# Reshaping a nanobody against a Streptomyces anti-sigma factor antagonist

The starting nanobody sits against a largely helical surface of an anti-sigma factor antagonist from Streptomyces.

Target: MDVTAGRGRCGVGVEAGEVTWVRVRGEMDPVGARTLRRALLEALERPGTREVAVDLRELVFCDSAGLNALLVARLVAVAGGRVLRLVAPGRQVTRLLEITGADCVFTVGDR

Starting binder: QVQLVESGGGSVQPGGSLRLSCVVSGYTLSRSTIGWFRQVPGKGLEWVSGIYSPVGFTYYADSVKGRFTISQDNAKNTVYLQMNSLKPEDTAMYYCAAQPVRRGSPNSTPYWGKGTQVTVSS

The two are predicted to dock like this:
């Protein structure tokens, strides 16, 4: 697919299923945060998806915009009777969750 | 027991303004994920704007950025959405939602209002 400098900083991939995986990598920027929010909300609207797992293993930097994408997805997931789960956040992402108090609102695991 | 009541909707011409209010009872908003959503009949729910109250971050969908302002008044337990430069595509039922930020409750059920209609037409 098309590769640009702006798109090289943050990537979002989706693997649909009963558990839909949304994989995030690189460094969050405004385009990446919007892409992530859209992907999460689309996954949560997909018939047949009961859980969205957000793989953060390769996300090396997340900011408040990326946090917003996750928080909006959490609200929509619970409202629709679906599960949102964060997987393998790295050190910087874990720190962001802790300093904002958001660590207490997400289900976080290693797989 | 928890109740969210939206108000302030109505009909305006393009370019006009409205201020929506969401008054909350039975629940204290100070530690919540708060959002405004909108829906056109037959379409999916669209996120519009939100507040992450513990640190005060505010967020906007691209379609409303620069035109809408979300705010929170904890003394009145109320969330506002100031909507300026309204367009026909902003026509929708608007809902407020609040989801607690509490230890041990990662999947707390969000509370929703019943909605207030906004109509923008010539």
């Amino acid at each position: 697919m098309d590769v640009t400098a702006g798109r090289g900083r943050c990537g979002v991939g989706v693997e649909a299923g009963e558990v839909t995986w949304v994989r995030v990598r690189g460094e969050m920027d405004p385009v990446g945060a919007r892409t992530l929010r859209r992907a999460l909300l689309e996954a949560l609207e997909r018939p047949g998806t009961r859980e969205v797992a957000v793989d953060l293993r390769e996300l090396v930097f997340c900011d408040s915009a990326g946090l917003n994408a996750l928080l909006v997805a959490r609200l929509v997931a619970v409202a629709g009777g679906r599960v949102l789960r964060l997987v393998a956040p790295g050190r910087q992402v874990t720190r962001l969750l802790e300093i904002t108090g958001a660590d207490c609102v997400f289900t976080v695991g290693d797989r | 027991q928890v109740q969210l009541v939206e108000s302030g909707g109505g009909s305006v011409q393009p370019g006009g303004s409205l201020r929506l209010s969401c008054v909350v009872s039975g629940y204290t908003l100070s530690r919540s994920t708060i959002g405004w959503f909108r829906q056109v009949p037959g379409k999916g729910l669209e996120w519009v704007s939100g507040i992450y109250s513990p640190v005060g971050f505010t967020y906007y969908a691209d379609s409303v950025k620069g035109r809408f302002t979300i705010s929170q008044d904890n003394a009145k337990n109320t969330v506002y959405l100031q909507m300026n430069s309204l367009k026909p595509e902003d026509t929708a039922m608007y809902y407020c939602a609040a989801q607690p930020v509490r230890r041990g409750s990662p999947n707390s059920t969000p509370y929703w209002g019943k909605g207030t209609q906004v109509t923008v037409s010539s």

Numbering runs sequentially along each chain, without an antibody scheme. The binder's framework residues F37, W47 and W112 cover target V72, L75, V76 and A79. In CDR2, Y52 lies against target L71 and hydrogen-bonds to the backbone at 100–102, while CDR3 reaches target R74, V78 and V105.

Every structure and outcome here is computed, not measured in an assay. Each candidate is compared with the reference, the best design so far.

## Y52→K and R102→F

Is predicted binding worse or better with these changes? Far worse. The model cannot place this candidate reliably. Binder R102 only grazed target C104, whereas Y52 supplied both packing and hydrogen bonds. Replacing that ring with a charged chain is the likelier cause, though neither change is isolated.

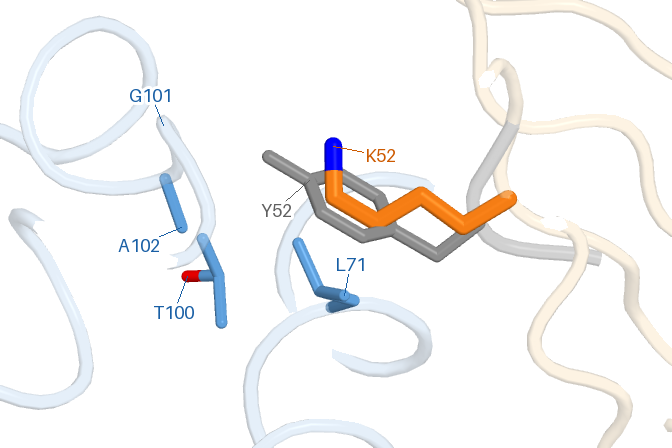
Y52→K overlaid on the reference pose, with the old side chain gray, the new one orange, and target L71 and T100–A102 blue. These views use one predicted model apiece and draw its polar contacts as dashes; the text counts only contacts that most of the models share.

## Q99→F

Is predicted affinity lower or higher after Q99→F? Higher. This CDR3 position gives up a hydrogen bond to target R74 and instead packs against target L75, V78 and A79. Covering that nonpolar patch probably outweighs the lost bond. The candidate becomes the reference.

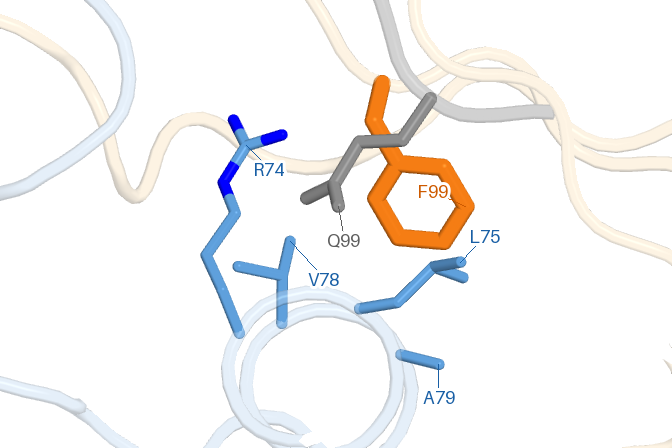
Q99→F beside target R74, L75, V78 and A79.

## P106→R

Should the P106→R candidate be expected to bind worse than the reference? No, about the same. The CDR3 proline's backbone bond to target R74 and packing on target V105–T107 disappear. Binder R102 gains contacts with target C104–F106, perhaps compensating. The reference stays.

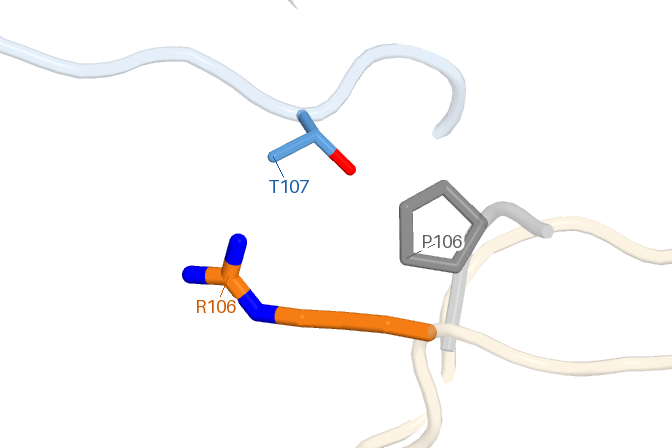
P106→R near target T107, with the old binder overlaid on the new pose.

## T33→Y and N107→I

Do these changes increase predicted binding, decrease it or leave it unchanged? They increase it. In CDR1, threonine reached only target L75; tyrosine also covers L71 and V72 and hydrogen-bonds to N68. In CDR3, isoleucine turns glancing contacts into packing on target V105 and F106. Both add nonpolar contact and the pose shifts, so the credit cannot be divided. Both are carried forward.

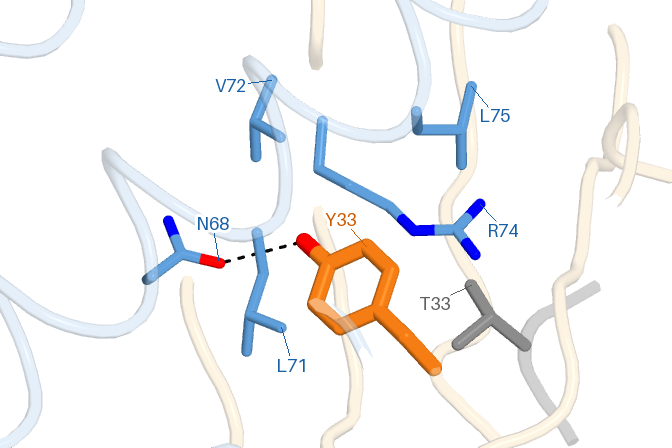
T33→Y among target N68, L71, V72, R74 and L75.

## R102→G

Is R102→G tolerated without loss of predicted affinity? No, the loss is large. Neither side chain does much at the interface, so direct contacts do not explain it. Binder R103 loses its salt bridge to target D103, and Y52 loses some packing, suggesting that glycine unsettles CDR3 in this particular design.

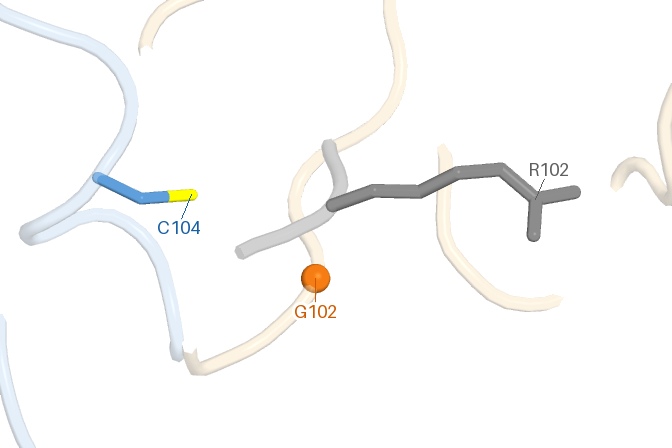
R102→G beside target C104.

## V55→T, F99→L, P100→D and V101→I

Is modelled binding worse or better with this set? Worse. Binder positions 55 and 100 had little contact to lose. The phenylalanine at 99, which in the reference touches target L71, R74, L75 and V105, gives way to a leucine that keeps only R74 and V105. Binder residue 101 moves from target V105 to G101. Thinner hydrophobic coverage may contribute.

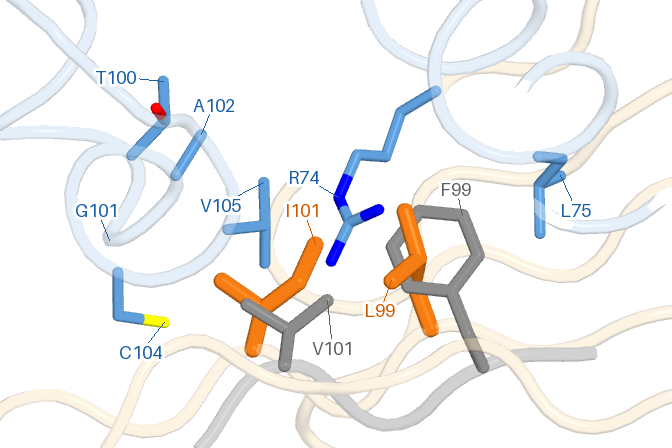
F99→L and V101→I near target R74, L75, T100–A102, C104 and V105.

## Y59→R, R102→Y, S108→T and P110→K

Is computed affinity lower or higher after these changes? Much lower, and no dependable pose emerges. In the reference, binder Y59 contacts target S64 and N68, S108 bonds through its backbone to target R74, and P110 covers target L75, V78 and A79. With several contacts at stake, no single change can be blamed.

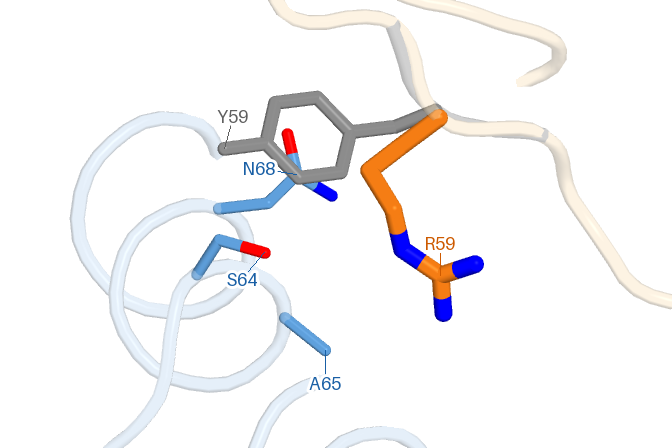
Y59→R overlaid on the reference pose near target S64, A65 and N68.

## Y52→H, F57→Y, V101→P and R103→G

Would this candidate be predicted to bind worse than the reference? Yes, far worse, with its placement uncertain. Histidine offers less nonpolar surface than binder Y52 to target L67 and L71, and glycine cannot keep the salt bridge to target D103. Proline may also reshape CDR3 near target V105, while position 57 gains a hydroxyl near target S64. Any could contribute.

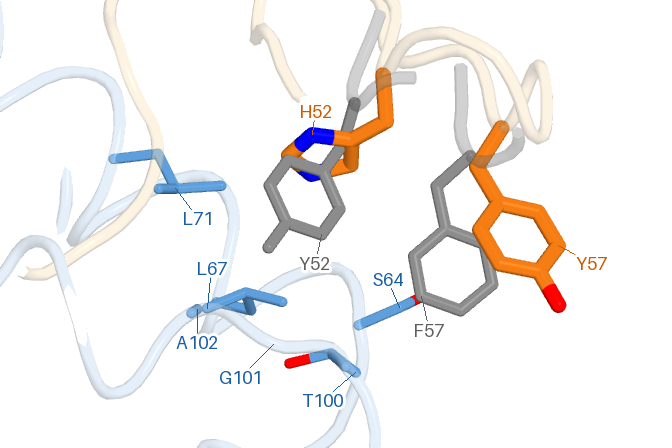
Y52→H and F57→Y overlaid on the reference pose near target S64, L67, L71 and T100–A102.

## Y59→Q and P110→K

Is predicted binding increased, decreased or unchanged here? Essentially unchanged. Glutamine trades the tyrosine's bond to the target S64 backbone for one to N68, and also touches V72. Lysine covers less than proline but hydrogen-bonds to the target V78 backbone. The exchanges appear to balance, and the reference stays.

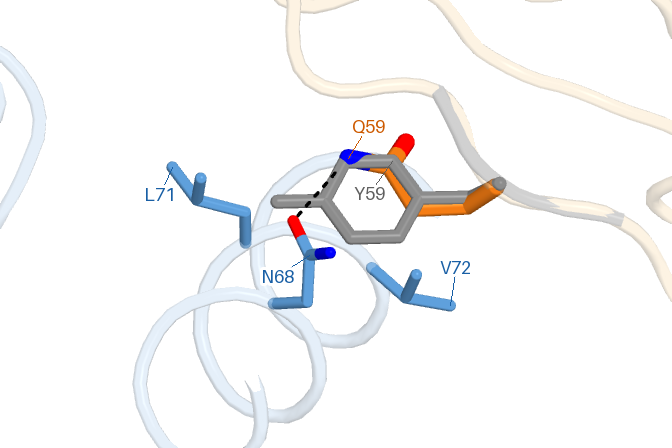
Y59→Q near target N68, L71 and V72, with the old binder overlaid on the new pose.

## Y33→W, F99→L, I107→L and S108→W

Are these changes tolerated without a predicted loss? No, modelled affinity falls sharply. Binder W33 and W108 preserve their predecessors' contacts, but L99 misses target L71 and L107 leaves target V105 and F106. Binder F37 and A97 also lose target L75. The bulkier rings may disturb the fit, though the causes are entangled.

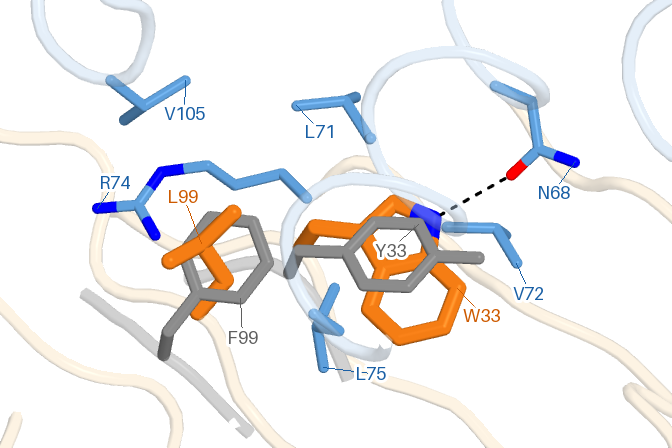
Y33→W and F99→L among target N68, L71, V72, R74, L75 and V105.

## V101→K

Is binding expected to be worse or better with V101→K? Worse. Valine packed on target V105; lysine touches C104 instead, and binder R103 loses its salt bridge. A charged side chain seems ill suited to this mostly nonpolar spot.

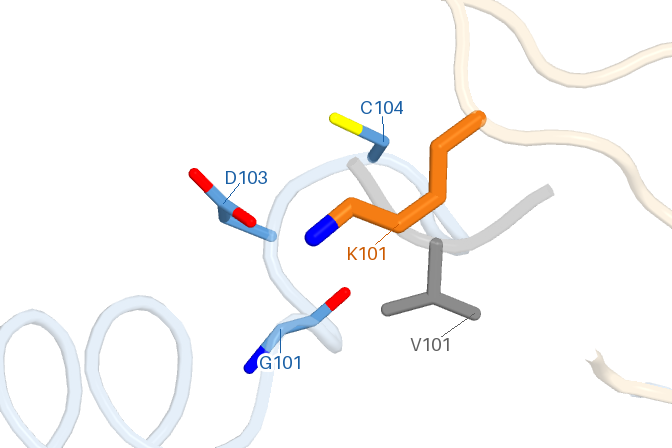
V101→K near target G101, D103 and C104, with the old binder overlaid on the new pose.

## Y33→P and Y52→D

Is predicted affinity lower or higher with this pair? Far lower, and the model settles on no trustworthy pose. Both binder rings flanking target L71 are removed together. Proline cannot donate the hydrogen bond to target N68, and aspartate would bring charge to a hydrophobic surface.

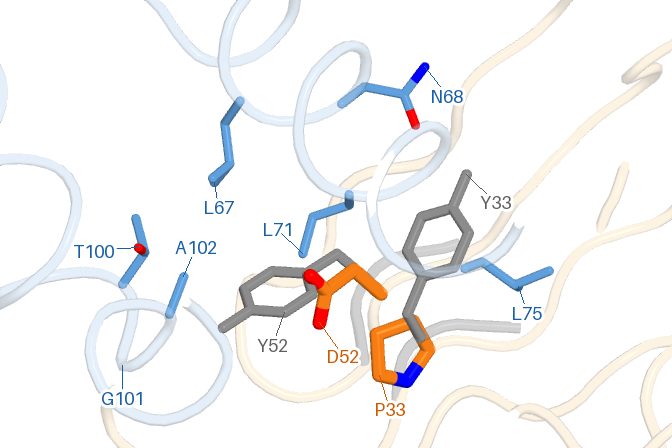
Y52→D and Y33→P overlaid on the reference pose near target L67, N68, L71, L75 and T100–A102.

## Y52→F

Should Y52→F be expected to bind worse than the reference? Yes, worse. The ring still packs on target L67, L71 and T100, but loses A102 and both backbone hydrogen bonds. Only the hydroxyl is removed, so it appears useful in this setting.

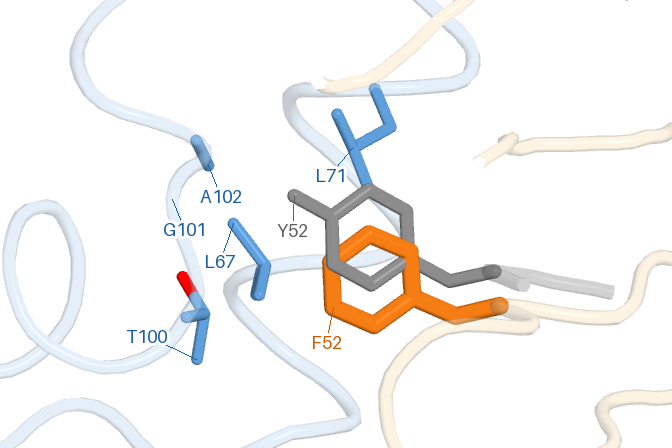
Y52→F beside target L67, L71 and T100–A102.

## Y52→L and S108→Y

Does this pair increase computed binding, decrease it or leave it alone? It decreases it. Leucine retains only target L71 and T100, with no hydrogen bonds. Binder position 108 keeps its backbone bond to target R74, so position 52 is the more apparent liability.

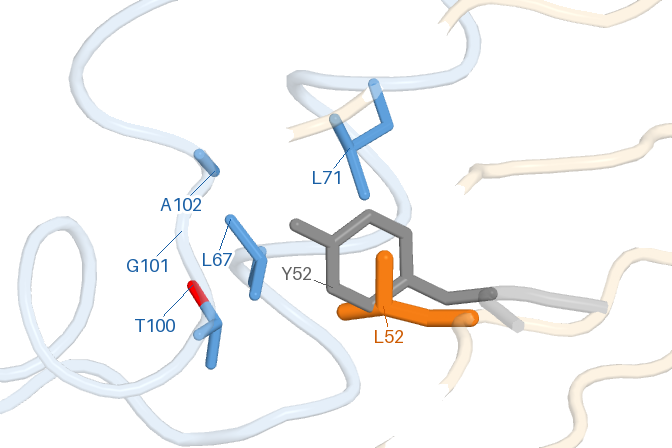
Y52→L beside target L67, L71 and T100–A102.

## Y59→L and S108→Q

Is this pair tolerated without loss of predicted affinity? No, affinity is lost. Leucine packs on target S64, A65 and N68 but cannot hydrogen-bond, as tyrosine and glutamine did at 59. Binder position 108 again holds target R74. The missing polar contact is a plausible cause, although packing also changes elsewhere.

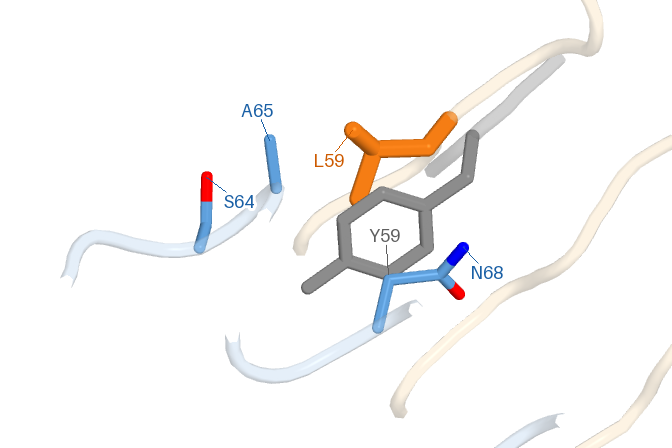
Y59→L beside target S64, A65 and N68.

## Y52→F, F99→Q, V101→L and T109→N

Is predicted binding worse or better with these changes? Better. Binder F52 now lies along target S64, L67, N68 and L71, while L101 covers target L71, G101 and A102, much of the tyrosine's former territory. The restored Q99 touches only target V105, and position 109 remains peripheral. Binder R31 gains a bond to the target I99 backbone.

Since Y52→F alone was unfavorable, the changes probably work together, perhaps with leucine filling the space that the ring vacates. This candidate becomes the reference.

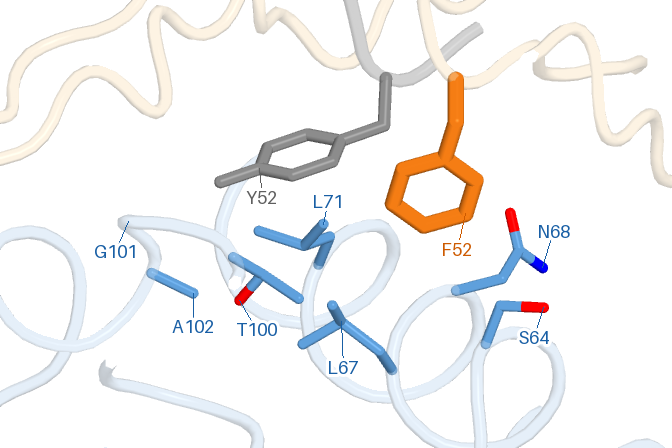
Y52→F among target S64, L67, N68, L71 and T100–A102.

## R102→G

Is modelled affinity lower or higher after R102→G on this reference? Neither; it is essentially the same. Where arginine only brushed target G101, glycine forms a backbone-to-backbone hydrogen bond, while binder L101 loses target L71. Given the earlier large penalty, the effect evidently depends on the surrounding design. The reference stays.

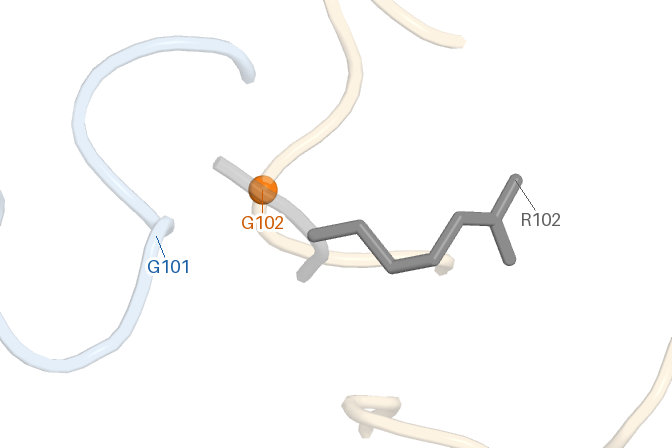
R102→G beside target G101.

## What the predictions favor

The best design carries T33→Y, Y52→F, V101→L, N107→I and T109→N, with position 99 back to glutamine. It is predicted to bind far better than the start, with a confidently modelled interface.

Final binder: QVQLVESGGGSVQPGGSLRLSCVVSGYTLSRSYIGWFRQVPGKGLEWVSGIFSPVGFTYYADSVKGRFTISQDNAKNTVYLQMNSLKPEDTAMYYCAAQPLRRGSPISNPYWGKGTQVTVSS

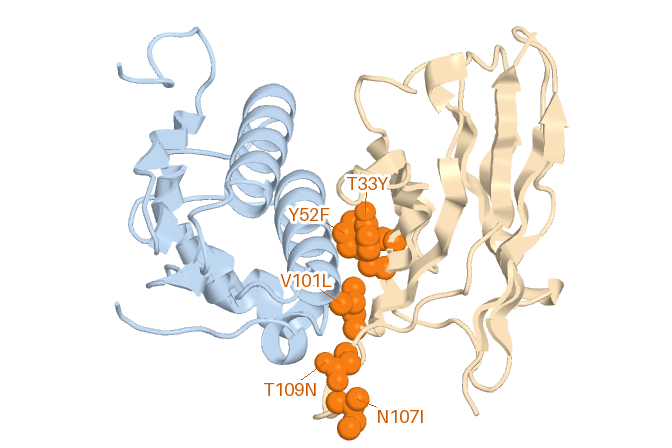
The final complex, with the target pale blue, the binder pale orange, and side chains that differ from the start as orange spheres.

The predictions favor broad nonpolar coverage of target L67, L71, V72, L75, V76 and V78. Binder Y33 and an aromatic ring at 52 provide it alongside framework F37, W47 and W112, with P110 at the edge. Position 101 suits an aliphatic side chain. Positions 52, 99 and 101 are best chosen together: tyrosine, phenylalanine and valine form one favorable set, and phenylalanine, glutamine and leucine another.

Polar contacts border this core. Binder Y33 bonds to target N68, position 59 appears to prefer a neutral hydrogen-bonding side chain, and the backbone at 108 holds target R74. Binder D62 forms a salt bridge with target R38.

The predictions argue against lysine at binder position 101 and, less cleanly, against charged or smaller residues at 52. They also counsel against removing a hydrogen bond without a replacement contact, or assuming that a CDR3 residue with few contacts is free to change.